The target was the PH domain of human oxysterol-binding protein-related protein 1.

Target sequence: LKRYEGPLWKSSRFFGWRLFWVVLEHGVLSWYRKQPDAVHNIYRQGCKHLTQAVCTVKSTDSCLFFIKCFDDTIHGFRVPKNSLQQSREDWLEAIEEHSA

Starting binder sequence: GILVYYDNYLGRRARFVLEGDKLRIRVFPTEEEKEDAPPGGNERVVRVTFEEDKITAEPLPDYEYPVKDDDEKDDKAMMRILRKIKKKYKKLNQ

All structures and outcomes here were computed, so each verdict reflects a prediction rather than an assay.

The first round changed binder lysine 68 to tryptophan and aspartate 74 to methionine. Lys68 had shared a backbone hydrogen bond with target Ile74, while Asp74, on the binder's helix, lay against target Phe15 and formed a salt bridge with Arg18. The predicted effect on binding was neutral, so the starting design remained the parent sequence. The binder shifted, bringing Trp68 against target Arg13 and Met74 against target Phe14, and this new packing may have offset the lost polar bonds.

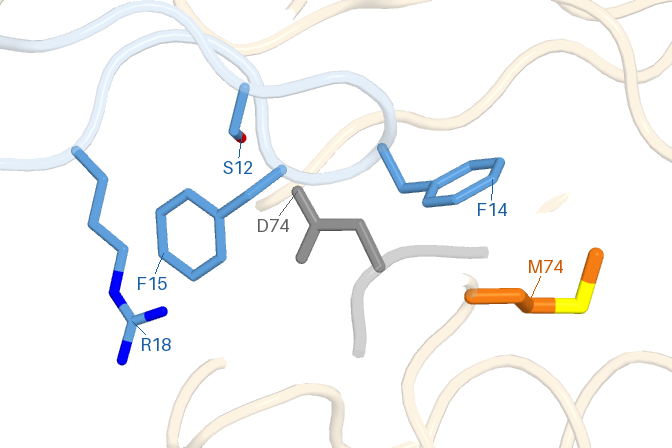
Binder aspartate 74 to methionine, with the old side chain in gray, the new one in orange, and target Ser12, Phe14, Phe15 and Arg18 in blue. Only one of the repeated predictions is pictured each time, with dashes for its possible hydrogen bonds; some don't hold up in repeat predictions, and the text doesn't count them.

Round two swapped binder tyrosine 65 to leucine, at a loop position resting on target Phe66. Predicted affinity improved slightly, and the swap was carried forward. Leu65 kept that contact and also reached target Trp17, suggesting that a compact, branched side chain fitted these two rings a little better.

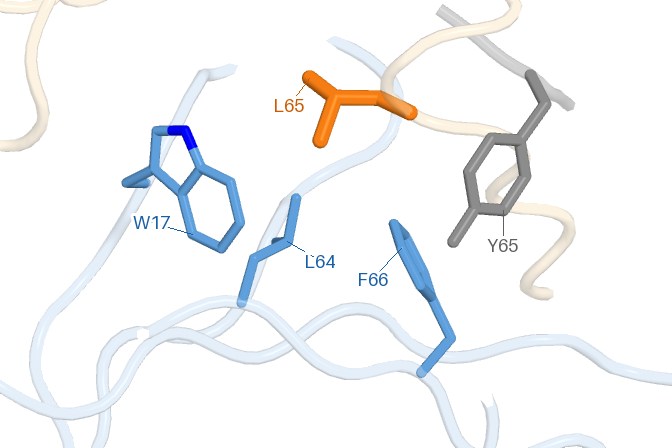
Tyrosine 65 to leucine near target Trp17, Leu64 and Phe66, with the old binder superposed on the new pose.

Next came glutamate 64 to valine, where the binder loop only grazed target Lys58, Leu64 and Phe66. Modelled affinity was essentially unchanged, and the parent stood. Valine stayed just as peripheral, probably burying too little surface to profit from being hydrophobic.

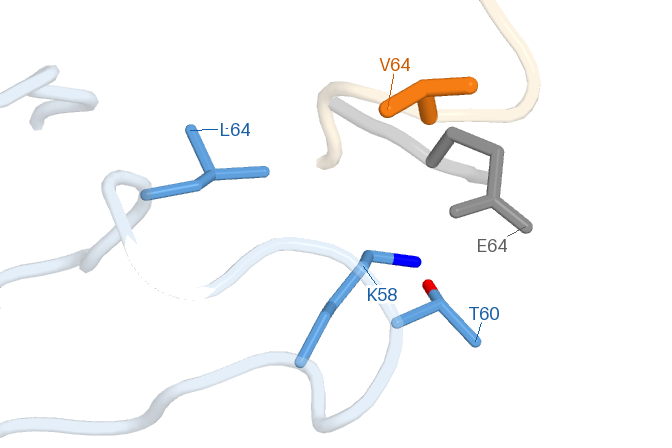
Glutamate 64 to valine beside target Lys58, Thr60 and Leu64.

Round four changed proline 39 to glutamate in a binder loop, where the proline had leaned on target Arg78. The variant was expected to bind about as well as the parent and was not kept. Although its charge complemented the arginine, Glu39 found no stable partner, and the proline contact seemed dispensable.

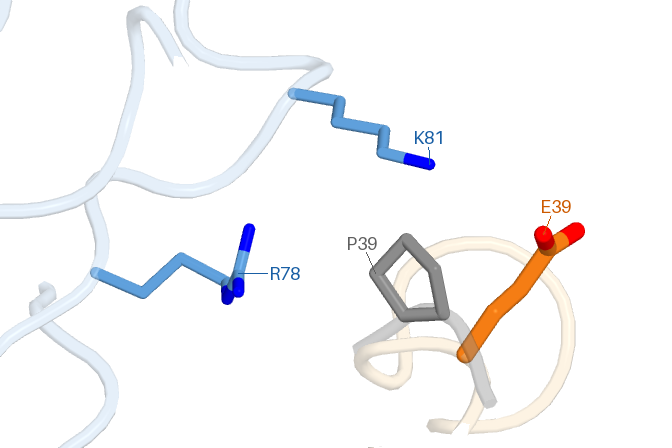
Proline 39 to glutamate with target Arg78 and Lys81.

Binder tyrosine 63 to glutamine followed, at a loop residue whose backbone hydrogen-bonded to target Lys58. The computed effect was neutral, leaving the parent in place. Gln63 made the same bond, as one might expect of a main-chain interaction.

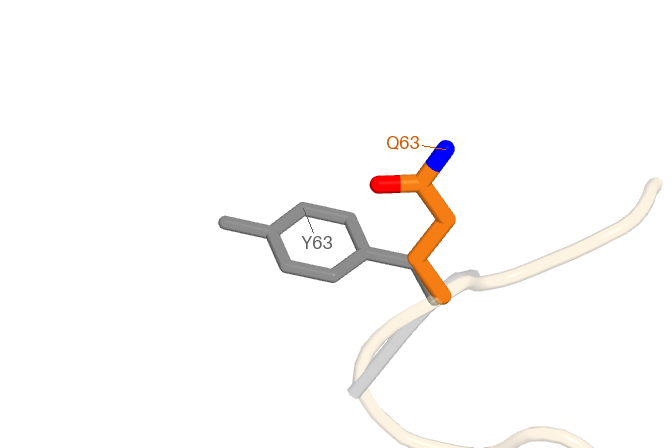
Tyrosine 63 to glutamine, with no target residue near enough to draw.

Round six swapped methionine 78 to glutamine on the binder's helix, where methionine nestled against target Phe14 and Phe15. This greatly weakened predicted affinity, and the swap was dropped. Gln78 still touched both rings, but a polar amide probably paid heavily for shedding water there. Binder Tyr9 also lost its hold on target Arg18.

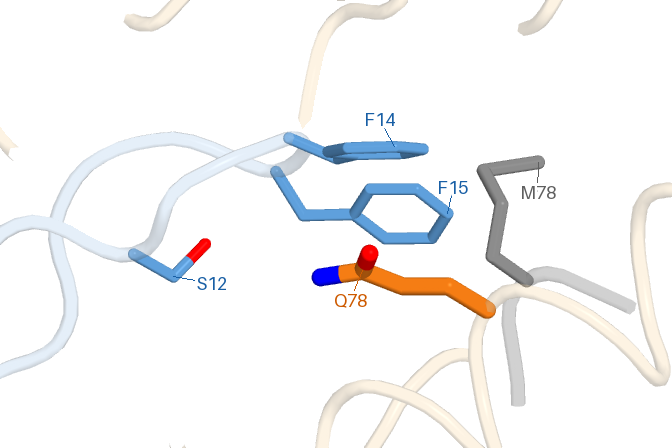
Methionine 78 to glutamine beside target Ser12, Phe14 and Phe15.

Round seven tried binder lysine 68 to methionine. In this parent, the lysine lay against target Ile74 as well as bonding to its backbone. Modelled affinity fell, and lysine stayed. Met68 contacted target Ser11, Phe66 and Ile74, but the backbone bond disappeared and binder Val67 left target Phe66. The new packing may have pulled the loop out of register.

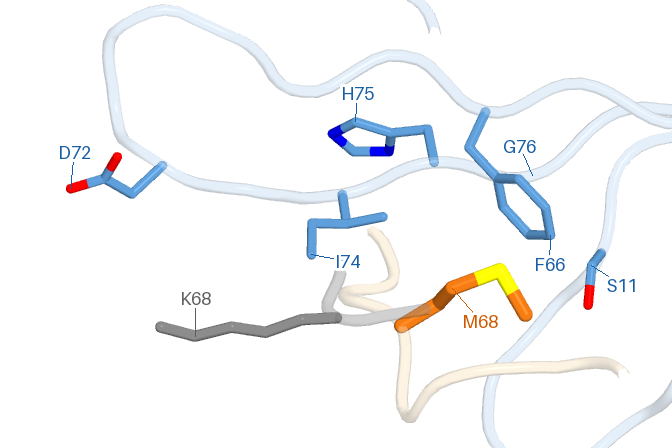
Lysine 68 to methionine among target Ser11, Phe66, Asp72, Ile74, His75 and Gly76.

Round eight combined binder glutamate 33 to phenylalanine with aspartate 74 to tyrosine. Glu33, in a loop, had touched target Trp9 and Leu19 and hydrogen-bonded to the latter's backbone; Asp74 had engaged target Ser12, Phe15 and Arg18. Relative to the parent sequence, the pair was predicted to bind far worse and was discarded. The binder could not be placed reliably, so there were no new contacts to read. Bulky rings may have disrupted both polar sites, but neither swap could be blamed alone.

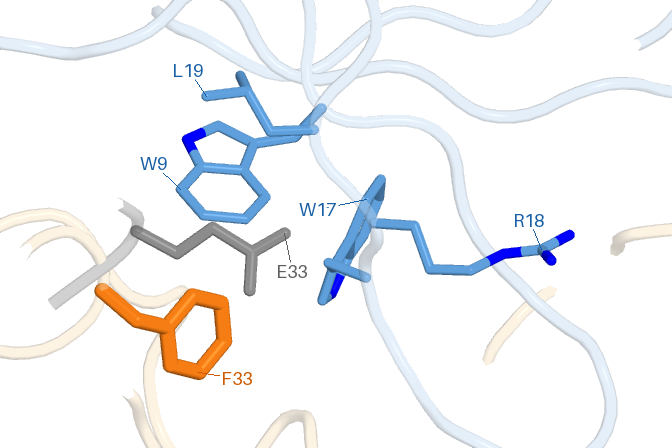
Glutamate 33 to phenylalanine with target Trp9, Trp17, Arg18 and Leu19.

Round nine paired binder tyrosine 63 to tryptophan with isoleucine 81 to leucine. Tyr63 had its backbone bond to target Lys58, and Ile81, on the helix, touched target Phe15. The predicted effect was neutral, and neither was retained. Both contacts survived, presumably because one needed only the main chain and the other accepted a similar aliphatic group.

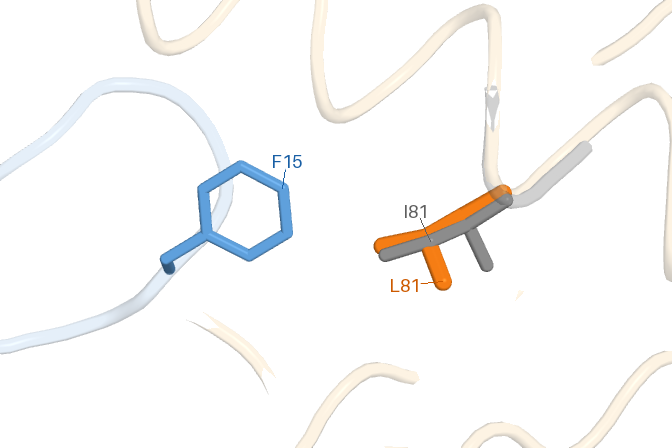
Isoleucine 81 to leucine beside target Phe15.

Round ten changed tyrosine 9 to methionine and asparagine 42 to valine, both in binder loops. Tyr9 had lain against target Phe15 and Arg18, hydrogen-bonding to the arginine, while Asn42 touched target Gly16 and Trp17 and bonded to the Trp17 backbone. Together the swaps weakened computed affinity and were set aside. Met9 kept only Phe15, and Val42 had no lasting contact. Either lost hydrogen bond could have mattered.

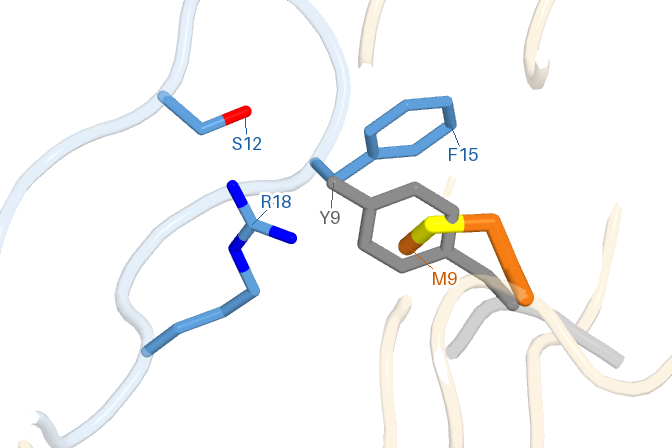
Tyrosine 9 to methionine near target Ser12, Phe15 and Arg18.

Binder asparagine 42 to isoleucine then came alone, replacing that same partner of target Gly16 and Trp17. Predicted affinity was reduced, so the parent held. Ile42 merely brushed Trp17. Like valine, it had no side-chain group to bond with the target backbone, which suggested that the amide was what counted here.

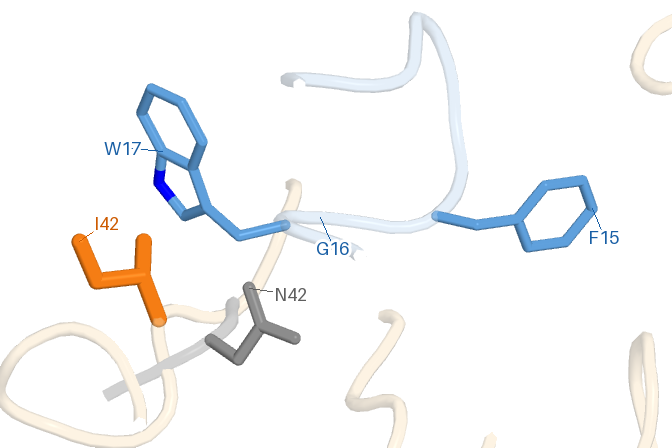
Asparagine 42 to isoleucine with target Phe15, Gly16 and Trp17.

Round twelve swapped binder valine 67 to tyrosine, at a loop position in contact with target Phe66. The variant was expected to bind better and became the parent sequence. Tyr67 traded Phe66 for target Ser11, lying against it and forming a hydrogen bond. Its longer reach and hydroxyl may have helped, though contacts also shifted elsewhere.

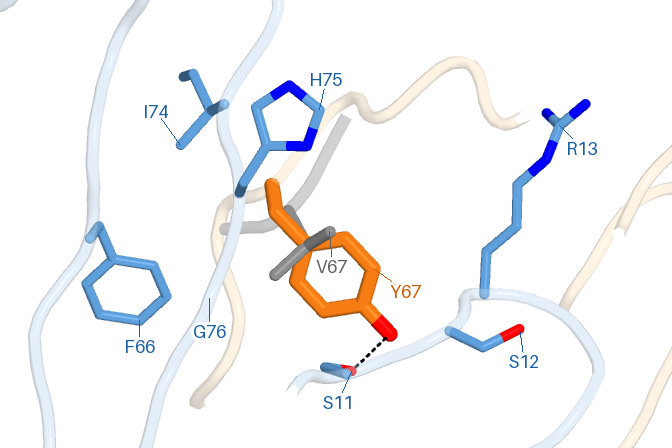
Valine 67 to tyrosine among target Ser11, Ser12, Arg13, Phe66 and Ile74.

Round thirteen changed binder glycine 11 to aspartate and returned tyrosine 67 to valine. Gly11, on a strand, had only skimmed target Arg33, and Tyr67 held target Ser11. The predicted effect was favorable, and both swaps were carried forward. Val67 regained target Phe66. Since this sequence differed from the one kept in round two only by Asp11, the gain over that earlier parent belonged to the aspartate. It still hardly reached Arg33, so direct contact did not explain the result, although longer-range charge attraction or a changed backbone conformation might have.

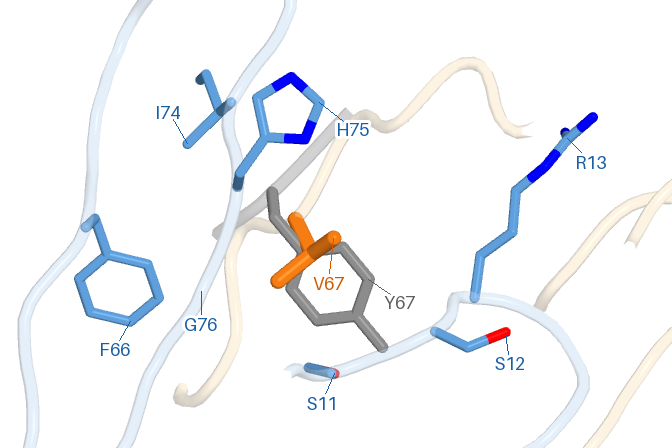
Tyrosine 67 to valine among target Ser11, Ser12, Arg13, Phe66 and Ile74.

Round fourteen made two binder loop swaps, aspartate 36 to asparagine and glycine 41 to leucine. Asp36 had hydrogen-bonded to target Trp9 and the Lys81 backbone and touched Pro80; Gly41 had no regular partner. Modelled affinity stayed about level, and the parent was retained. Asn36 kept a backbone bond to Trp9 and met target Leu19, while Leu41 remained unengaged. New contacts from neighboring binder residues to target Asn82 may have made up for the losses.

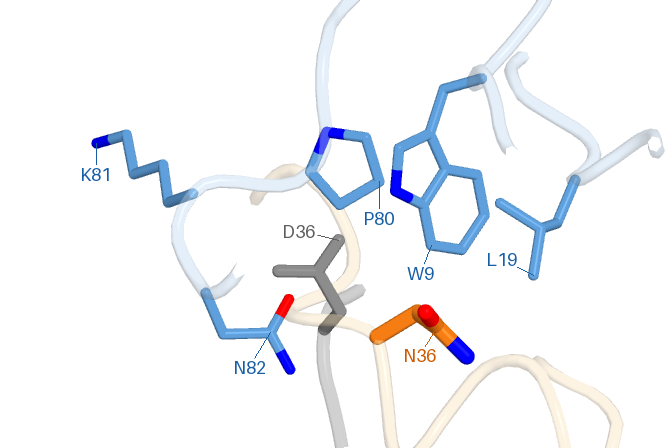
Aspartate 36 to asparagine with target Trp9, Leu19, Pro80, Lys81 and Asn82.

Binder proline 38 to tyrosine came next, at a loop position set against target Trp9 and Trp17. Computed affinity was much the same, and proline stayed. Tyr38 kept both tryptophans, reached target Arg78 and hydrogen-bonded to Trp17 and Arg78. The richer contacts did not account for the flat result; perhaps the bonds only replaced ones made to water.

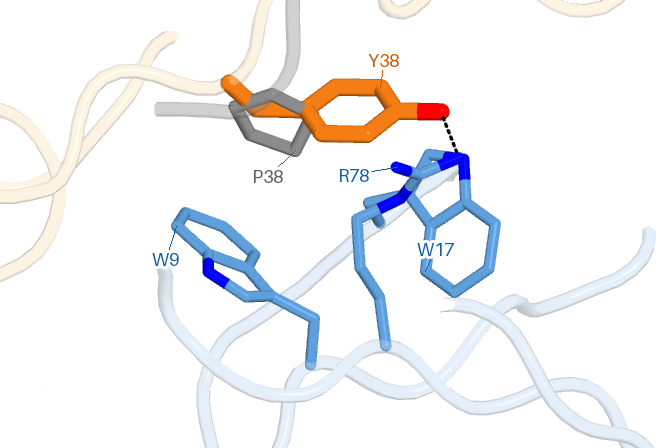
Proline 38 to tyrosine beside target Trp9, Trp17 and Arg78.

Round sixteen changed binder leucine 10 to glutamate and lysine 68 to tyrosine. Leu10, in a loop, had rested on target Phe15, and Lys68 made its backbone bond with target Ile74. The pair was predicted to bind worse than the parent and was dropped. Glu10 left Phe15 for salt bridges with target Arg18 and Arg33, while Tyr68 preserved the backbone bond. The salt bridges may not have repaid the lost hydrophobic contact, but removing the lysine could also have been responsible.

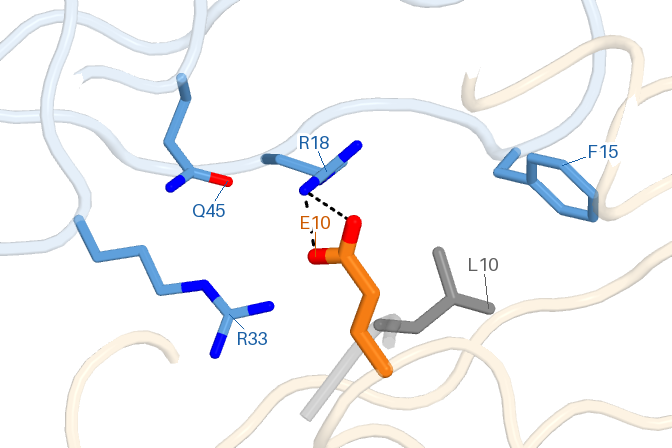
Leucine 10 to glutamate with target Phe15, Arg18, Arg33 and Gln45.

The best design overall came from round thirteen. It differed from the start by glycine 11 to aspartate and tyrosine 65 to leucine, and it was predicted to bind far better, with a confidently modelled interface.

Final binder sequence: GILVYYDNYLDRRARFVLEGDKLRIRVFPTEEEKEDAPPGGNERVVRVTFEEDKITAEPLPDYELPVKDDDEKDDKAMMRILRKIKKKYKKLNQ

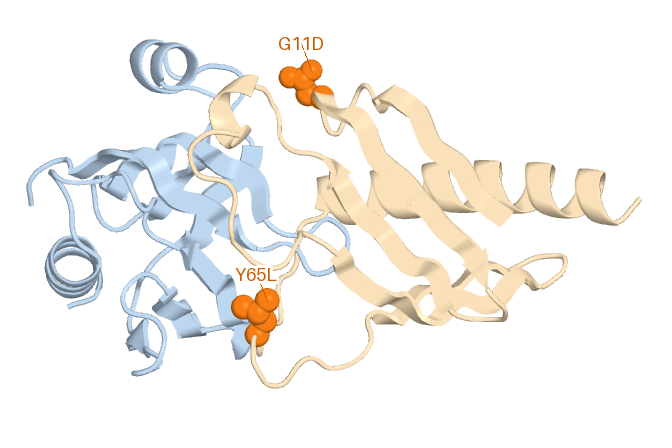
The whole final complex, with the target in pale blue, the binder in pale orange and the side chains that differ from the start as orange spheres.

Taken together, the predictions favored a nonpolar cradle for target Phe14 and Phe15, built from binder Leu10, Val27, Val46, Ala57, Pro59, Ala77, Met78 and Ile81. Around it lay the binder's polar anchors: Asn42 bonded to the backbone of target Trp17, Glu33 to that of Leu19, and the Lys68 main chain to that of Ile74. Binder Arg44 held target Ser11 and Ser12, and binder Asp69, Asp74 and Asp75 met the positive charges of target Arg13 and Arg18, though none of these binder residues was tested alone. The predictions also preferred aspartate at binder position 11 and, slightly, leucine at 65, while position 67 worked as either valine or tyrosine, and 38, 39, 63 and 64 tolerated the swaps tried.

They argued against a polar amide at binder position 78, a branched hydrophobe at 42, methionine at 68, aromatic rings at 33 and 74 together, and glutamate at 10 combined with tyrosine at 68. Extra contacts did not reliably raise predicted affinity, and keeping the two target phenylalanines in hydrophobic surroundings, with the nearby backbone hydrogen bonds intact, appeared to matter more.